This site poses a problem of mixed chemistry: charged side chains, which are costly to pull out of water, lie beside nonpolar ones on a surface made largely of loops. The target is a STAS/SEC14 domain-containing protein from Microbulbifer, and the binder is an 88-residue helical minibinder.

Target sequence: MSFQIRYDSQNRVVRMLLYGEATYANRVEAVRQLVAKYGHLQPLRVFADVRRVSKMSMTLEEQQRYGVYLGQIPALYGARVAILNRAELNTTAVMRNKARDGGLVLHSFLTERAAMKWLTSAAEVPS

Starting binder: MSLEEFKEFLKKNKDDPDKIVKLVYKLYFGGKKDEAKSLLKAIEEFAKENPDKIKEIIEILNEVIEYSLDEEFKEILKKFVEKLEKLQ

This is the structural model for those sequences.
């Protein structure tokens, strides 16, 4: 098991914890389950904590494909995704560019407080 | 960035400590380690002038330390947190 998904009803945010080895297959599966359970929420706000991912097994090409895939999912149109990431893992910039073309807004953060502030605010651009 | 630019950055963002710490991280992992260390020195002086911000800055730094896989960066930040704790 490489991810857990729960709903934070107080903040109206779907919380995802991703851990272990990151692969294209398990990222697609995590999104599939997110959409199946919570894709009806509008607005969709996602807090994705990837700070416990121990191994990145996605090539640059797979990261690009994943970003394209995210941008093609109608349930994610207009969604905000806050990624809690370690900055030394330089994988999210490519996904951000491809997902944004599809209407998904995806930004990375160092702390839960910064991510949650953005997810629950009216401002489109995080601090 | 120069020291003067760092001082202006800190003035402009004194109510956004997440953004202040984010620049340290961006500089360090963006190949500007000496500038990151210089910014930490500027943040120490800023903390002396803004002691009400020290607790927030320490909280942010401790969360970054907890999750970083870079042992050198973690050690730099741990020593910096110790300096800030002495200002309280």
């Amino acid at each position: 098991m490489s991810f857990q998904i729960r709903y934070d009803s107080q903040n109206r945010v779907v919380r995802m914890l991703l851990y272990g080895e990151a692969t294209y297959a398990n990222r697609v599966e995590a999104v599939r389950q997110l959409v199946a359970k919570y894709g009806h929420l509008q607005p969709l706000r996602v807090f994705a904590d990837v700070r416990r991912v121990s191994k990145m097994s996605m090539t640059l090409e797979e990261q690009q494909r994943y970003g394209v895939y995210l941008g093609q999912i109608p349930a994610l149109y207009g969604a905000r995704v806050a990624i809690l990431n370690r900055a030394e893992l330089n994988t999210t910039a490519v996904m951000r560019n491809k997902a944004r073309d599809g209407g998904l807004v995806l930004h990375s953060f160092l702390t839960e407080r910064a991510a949650m502030k953005w997810l629950t605010s009216a401002a489109e651009v995080p601090s | 960035m120069s020291l003067e630019e760092f001082k202006e950055f800190l003035k402009k963002n004194k109510d956004d400590p997440d953004k202040i710490v984010k620049l340290v991280y961006k500089l360090y992992f963006g190949g500007k380690k000496d500038e990151a260390k210089s910014l930490l020195k500027a943040i120490e002086e800023f903390a002396k002038e803004n002691p009400d911000k020290i607790k927030e800055i320490i909280e942010i730094l401790n969360e970054v330390i907890e999750y970083s896989l870079d042992e050198e960066f973690k050690e730099i930040l741990k020593k910096f947190v110790e300096k800030l704790e002495k200002l309280q």

Every structure and outcome here is a computed prediction, with nothing measured in a laboratory.

At the start, binder helix 2 sets Asp18 against target Arg113, and Tyr25 and Phe29 against target Ala87. Helix 4 and the following loop reach target Arg51, Arg86, Glu88 and Leu110 through Arg113. Each step mutates the incumbent, the best design so far, and its mutations carry forward only if the variant takes that place.

Step 1 makes K22R, E56Y, I60W and E66K, a set predicted to weaken binding. In the binder, Glu56 forms a salt bridge with target Arg113, Lys22 and Ile60 only graze the surface, and Glu66 has no lasting contact. The variant cannot be placed reliably, so its contacts are unknown. Losing the acid while adding two bulky rings to helix 4 may be the cost.

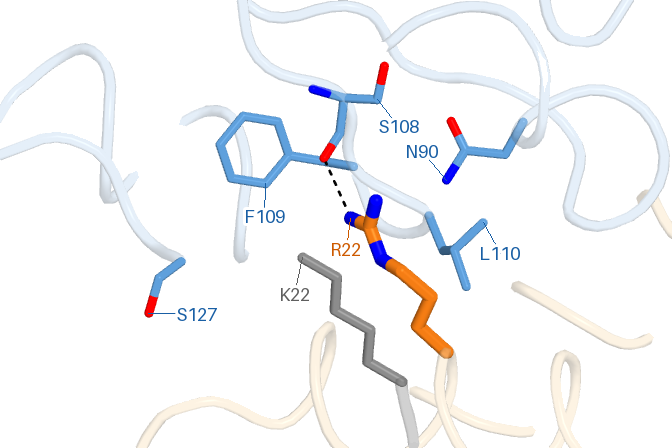
K22R is shown near target Ser108, Leu110 and Ser127, with the old side chain gray, the new one orange and target residues blue. Throughout, dashed lines are the polar contacts of just the one model drawn; some don't hold up in repeat predictions, and the text doesn't count them.

In step 2, with K22Q, S68T and L69K, the modelled interface improves. Binder Thr68 keeps serine's hydrogen bond to target Glu88. Beside it, Lys69 lies against target Arg86 and bonds to Glu88 through its backbone, just as leucine does, while position 22 loses its faint contacts. These small differences do not explain the gain. All three mutations carry forward.

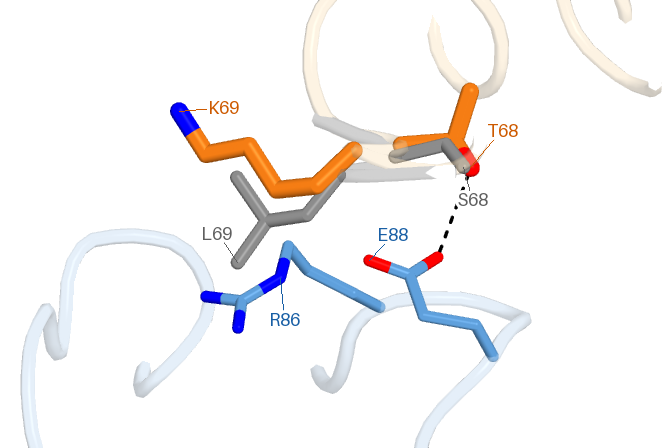
L69K and S68T are shown with target Arg86 and Glu88.

Step 3 introduces M1H, E59D, Y67F and D70H, and predicted binding is stronger. On helix 4, Phe67 reaches target Arg52 as well as Arg51, and in the loop His70 rests against target Glu88, which aspartate only brushes. Removing an acid near Glu88 plausibly eases repulsion, though no mutation is tested alone. Binder positions 1 and 59 make no steady contact. This variant becomes the incumbent.

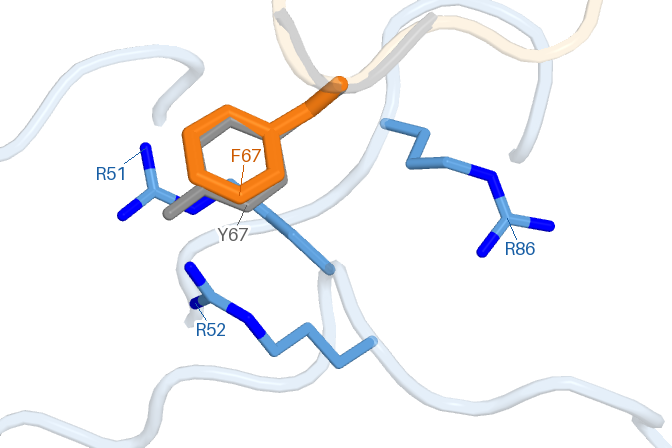
Y67F is shown with target Arg51, Arg52 and Arg86.

Step 4 combines I60K, E63D and F73Y, and is expected to hurt badly. The incumbent's Glu63 makes a salt bridge to target Arg51, touches Thr111 and hydrogen-bonds to the backbone of Glu112. Aspartate, one carbon shorter, may not span these partners. Lysine at binder position 60 would also put positive charge beside target Arg113, while Phe73 on helix 5 has only a marginal contact to lose. No dependable pose emerges to check either idea.

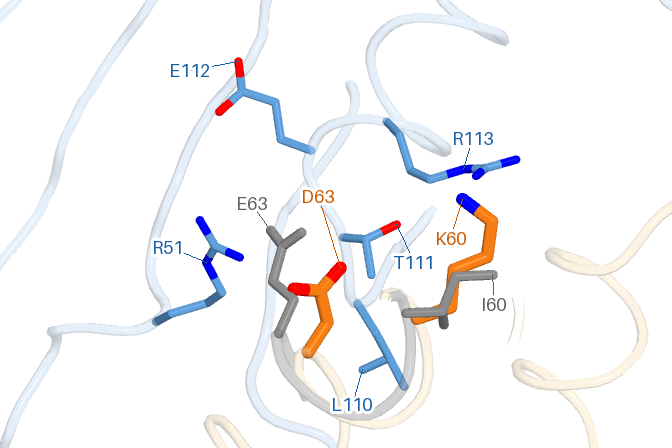
E63D and I60K are overlaid on the incumbent's pose near target Arg51, Glu112 and Arg113.

With F29M, F67M, K69E and H70Y in step 5, the modelled interface deteriorates sharply. The binder gives up the rings that cover target Ala87 and Glu88 (Phe29) and target Arg51 and Arg52 (Phe67), and flexible methionine may replace them poorly. Its loop also brings an acid and a larger ring toward target Glu88. The variant's placement is uncertain, so these remain suspicions.

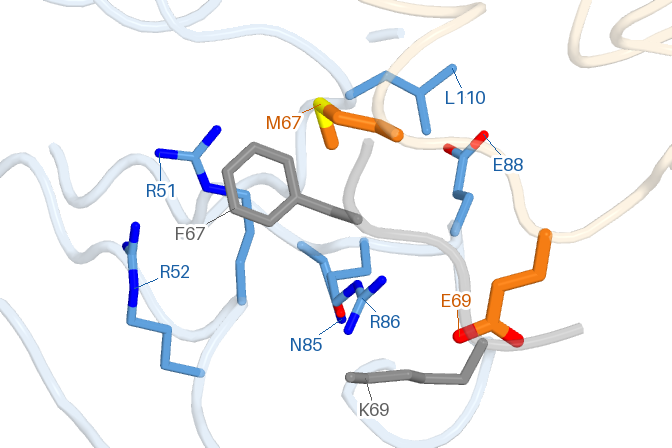
F67M and K69E appear beside target Arg51, Arg52, Arg86 and Glu88.

The step 6 variant, carrying E56D, I60L, E63D and T68Y, is predicted to bind far more weakly. The helix 4 acids that pair with target Arg113 and Arg51 are both shortened, the branching at binder position 60 shifts, and a large ring replaces the threonine bonded to target Glu88. Several polar contacts may fail together, though there is no trustworthy pose to show it.

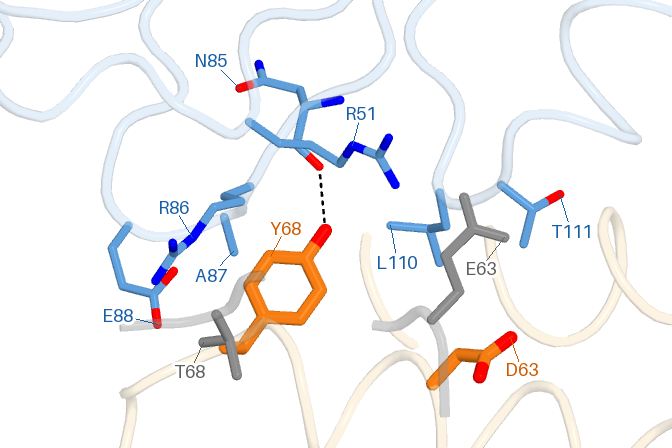
T68Y and E63D appear with target Arg51, Glu88 and Thr111.

Step 7 tries E63L, T68S and F73M, and predicted binding is much weaker. The binder adopts a different pose, in which Leu63 lies against target Arg52 and neither Ser68 nor Met73 holds a contact. Leucine cannot make glutamate's salt bridge or hydrogen bond. Since Ser68 bonds to target Glu88 in the starting design, the loss of binder Glu63 is the likelier cause.

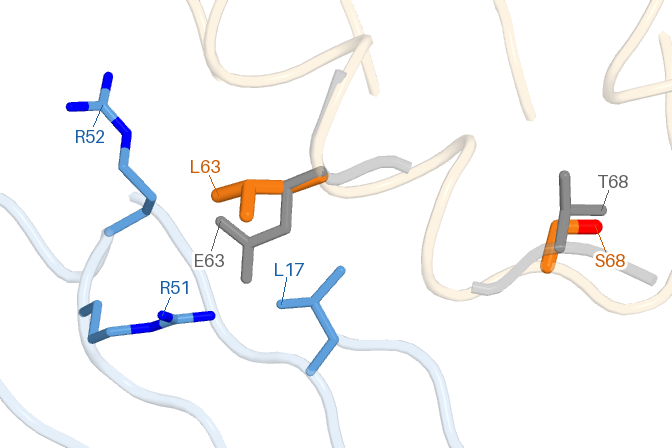
E63L and T68S are drawn near target Leu17, Arg51 and Arg52, with the old binder overlaid on the new pose.

Step 8 brings Y25V, F67Y and H70N, which together are predicted to strengthen binding. On helix 2, the smaller Val25 still meets target Ala87 and Leu110. The restored Tyr67 keeps target Arg51 and Arg52, while Asn70 only skims target Glu88. Elsewhere, binder Gln22 gains contact with target Leu110, and binder Ile60 with target Thr111, suggesting that less bulk at position 25 lets the helices settle closer. This is the new incumbent.

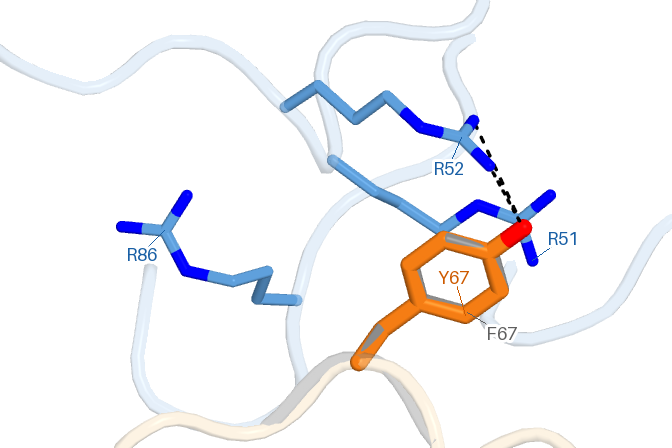
F67Y is drawn with target Arg51, Arg52 and Arg86.

In step 9, L10M, V25H, K69L and E75K are expected to hurt greatly. Binder His25 and Leu69 keep their predecessors' partners, and positions 10 and 75 stay off the interface. The losses appear at unmutated positions: binder Phe29 and Phe73 leave target Ala87, and binder Ile60 leaves target Thr111. Perhaps the larger, more polar histidine props the surfaces apart. A residue can keep its own contacts while its neighbours lose theirs.

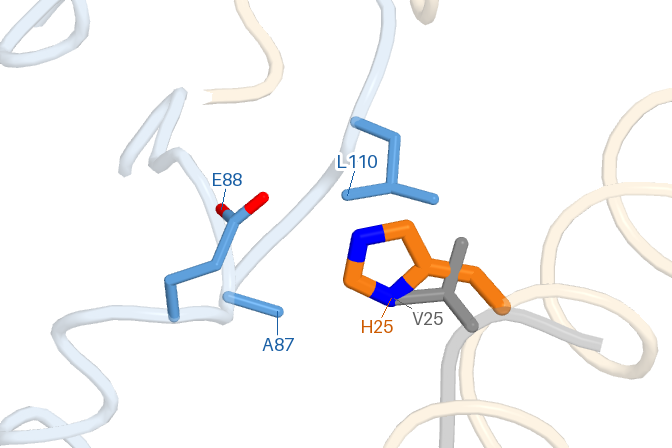
V25H is shown with target Ala87, Glu88 and Leu110.

Step 10 makes D18V, E56L and E63Q, and the modelled interface deteriorates severely. In the incumbent, Asp18 and Glu56 pair with target Arg113, and Glu63 with target Arg51. The variant neutralizes all these acids and finds no convincing pose. Glutamine keeps glutamate's length and can still hydrogen-bond, but it cannot form a salt bridge, so lost charge pairing is a reasonable inference.

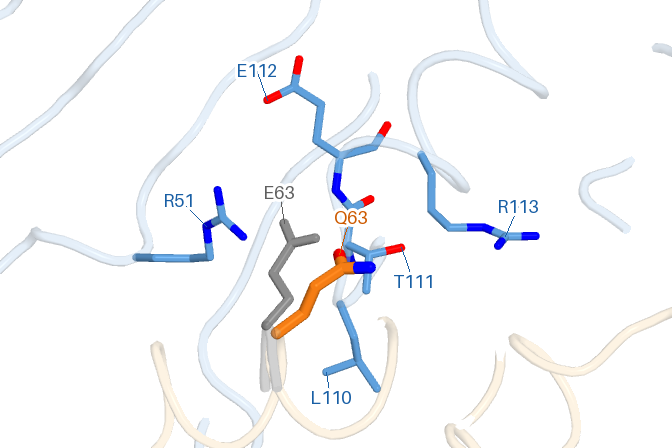
E63Q is overlaid on the incumbent's pose beside target Arg51, Thr111 and Glu112.

After I60W, Y67P and F73M in step 11, predicted binding is far weaker. The incumbent's Ile60 fits against target Thr111 and Arg113, where tryptophan may be too large. Proline removes the ring facing target Arg51 and Arg52 and may distort the end of helix 4, while methionine replaces the ring on target Ala87. The new contacts cannot be assigned.

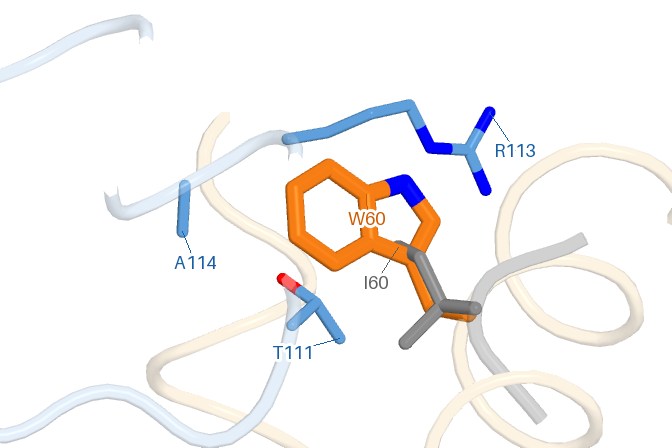
I60W appears with target Thr111, Arg113 and Ala114.

Step 12, with D16N, I60R, E63I and V64E, is predicted to weaken binding greatly. Binder Asp16 touches only target Ser127 at the chain's end, so the helix 4 mutations look more consequential. They would put a positive charge by target Arg113, remove the partner of target Arg51 and press an acid against the target's nonpolar Leu110. Where this variant sits is unresolved.

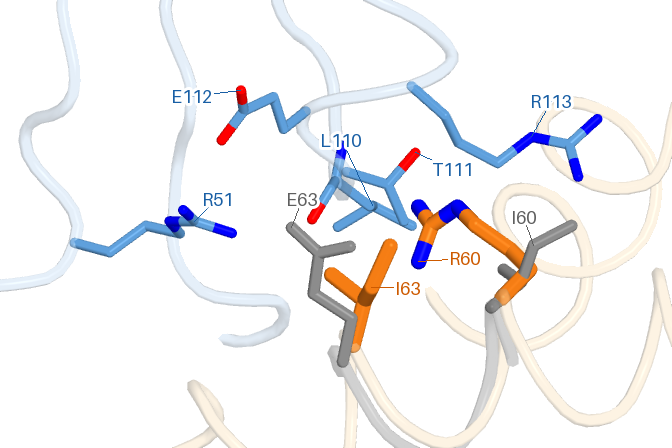
E63I and I60R are overlaid on the incumbent's pose near target Arg51, Thr111 and Arg113.

Step 13 introduces P17E, D18Y and K69M, and predicted binding is essentially unchanged. Binder Tyr18 gives up the salt bridge to target Arg113 and the hydrogen bond to Thr111, but bonds to the backbone of target Leu110 and lies against Leu110, Thr111 and Ala114. This may offset the losses, which include the contacts of binder Ile60 and, marginally, Pro17 with Arg113. Binder Met69 keeps lysine's contacts. The incumbent stays.

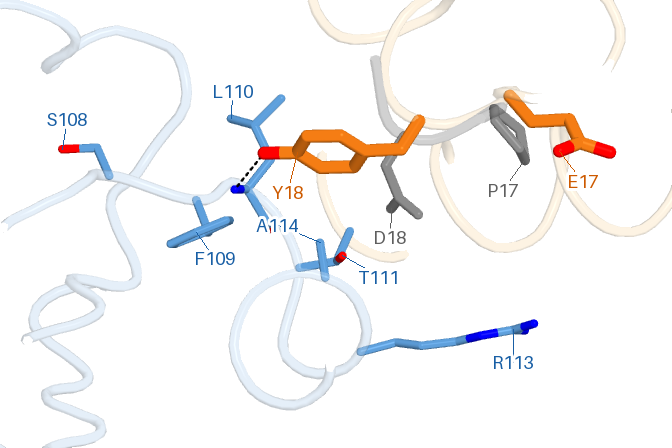
D18Y and P17E are drawn with target Leu110, Thr111, Arg113 and Ala114.

With D18A, F29L and Y67E, the step 14 variant is predicted to bind much more weakly. Alanine at binder position 18 offers neither aspartate's charge nor tyrosine's surface, and the rings at 29 and 67 are gone. An acid facing target Arg51 and Arg52 looks attractive on paper, yet it does not rescue this combination, which has no reliable pose.

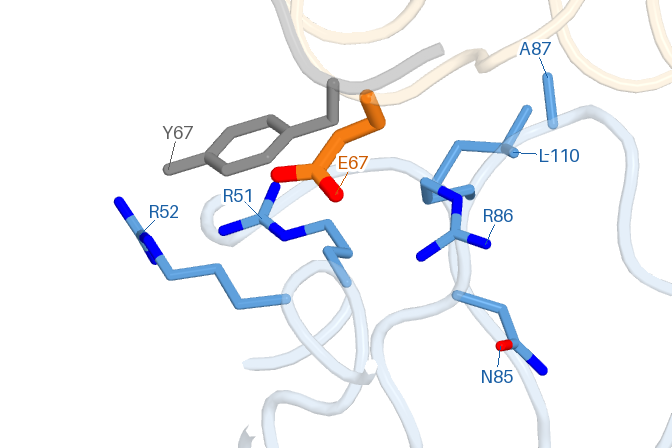
Y67E is overlaid on the incumbent's pose beside target Arg51, Arg52 and Arg86.

Step 15 applies D16L, I60V, V64A and F73P, and is expected to hurt severely. Besides altering the loop contact with target Ser127, it trims the binder side chains that meet target Thr111, Arg113 and Leu110, and puts proline into helix 5 opposite target Ala87. The complex cannot be modelled with confidence, but thinner packing and a disturbed helix are plausible causes.

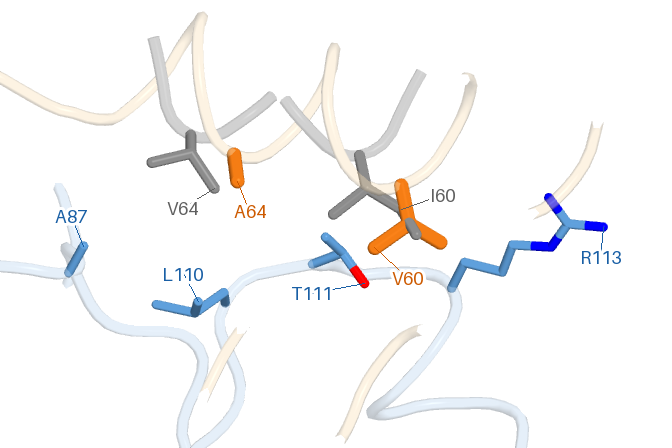
I60V and V64A appear with target Ala87, Leu110, Thr111 and Arg113.

In step 16, P17E, Q22V and Y67D leave predicted binding far weaker. The incumbent's Gln22 touches target Leu110, and its Tyr67 lies against target Arg51 and Arg52; the variant's contacts are uncertain. Since P17E is tolerated in step 13, suspicion falls on the other two mutations. Arginine's flat guanidinium group may be better served here by a ring than by a short acid.

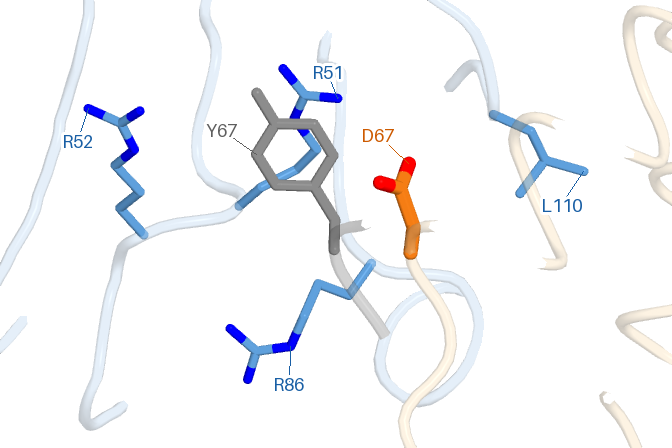
Y67D is shown with target Arg51, Arg52, Arg86 and Leu110.

The best design overall is the incumbent from step 8, which has a confidently modelled interface and is predicted to bind far more tightly than the start. It carries M1H, K22Q, Y25V, E59D, S68T, L69K and D70N, with position 67 back at tyrosine.

Final binder: HSLEEFKEFLKKNKDDPDKIVQLVVKLYFGGKKDEAKSLLKAIEEFAKENPDKIKEIIDILNEVIEYTKNEEFKEILKKFVEKLEKLQ

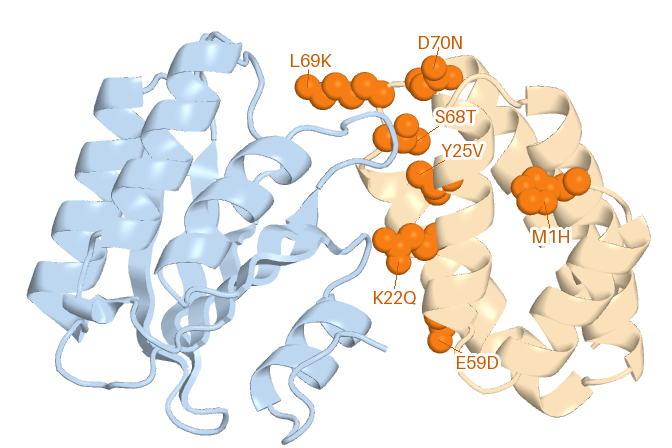
The final complex is shown with the target pale blue, the binder pale orange and side chains that differ from the start as orange spheres.

Because the mutations come in groups, preferences at single positions are inferences. The predictions favor acids that reach the target's arginines: binder Glu63 for Arg51 and the Glu112 backbone, and binder Glu56 and Asp18 for Arg113, although tyrosine appears workable at 18. They favor compact nonpolar side chains at binder positions 25, 60 and 64, covering target Ala87, Leu110 and Thr111, with binder Gln22 alongside. Rings are preferred at binder positions 29 and 73, against target Ala87, and at 67, where tyrosine or phenylalanine meets target Arg51 and Arg52. Target Glu88 is served by a small hydroxyl side chain at binder position 68 and by the backbone of 69, where leucine, lysine and methionine make the same contacts.

The predictions disfavor variants that shorten or neutralize binder Glu63, put bulk or positive charge at 60, shrink or charge Val64, remove the ring at 67, or place proline in the contacting helices.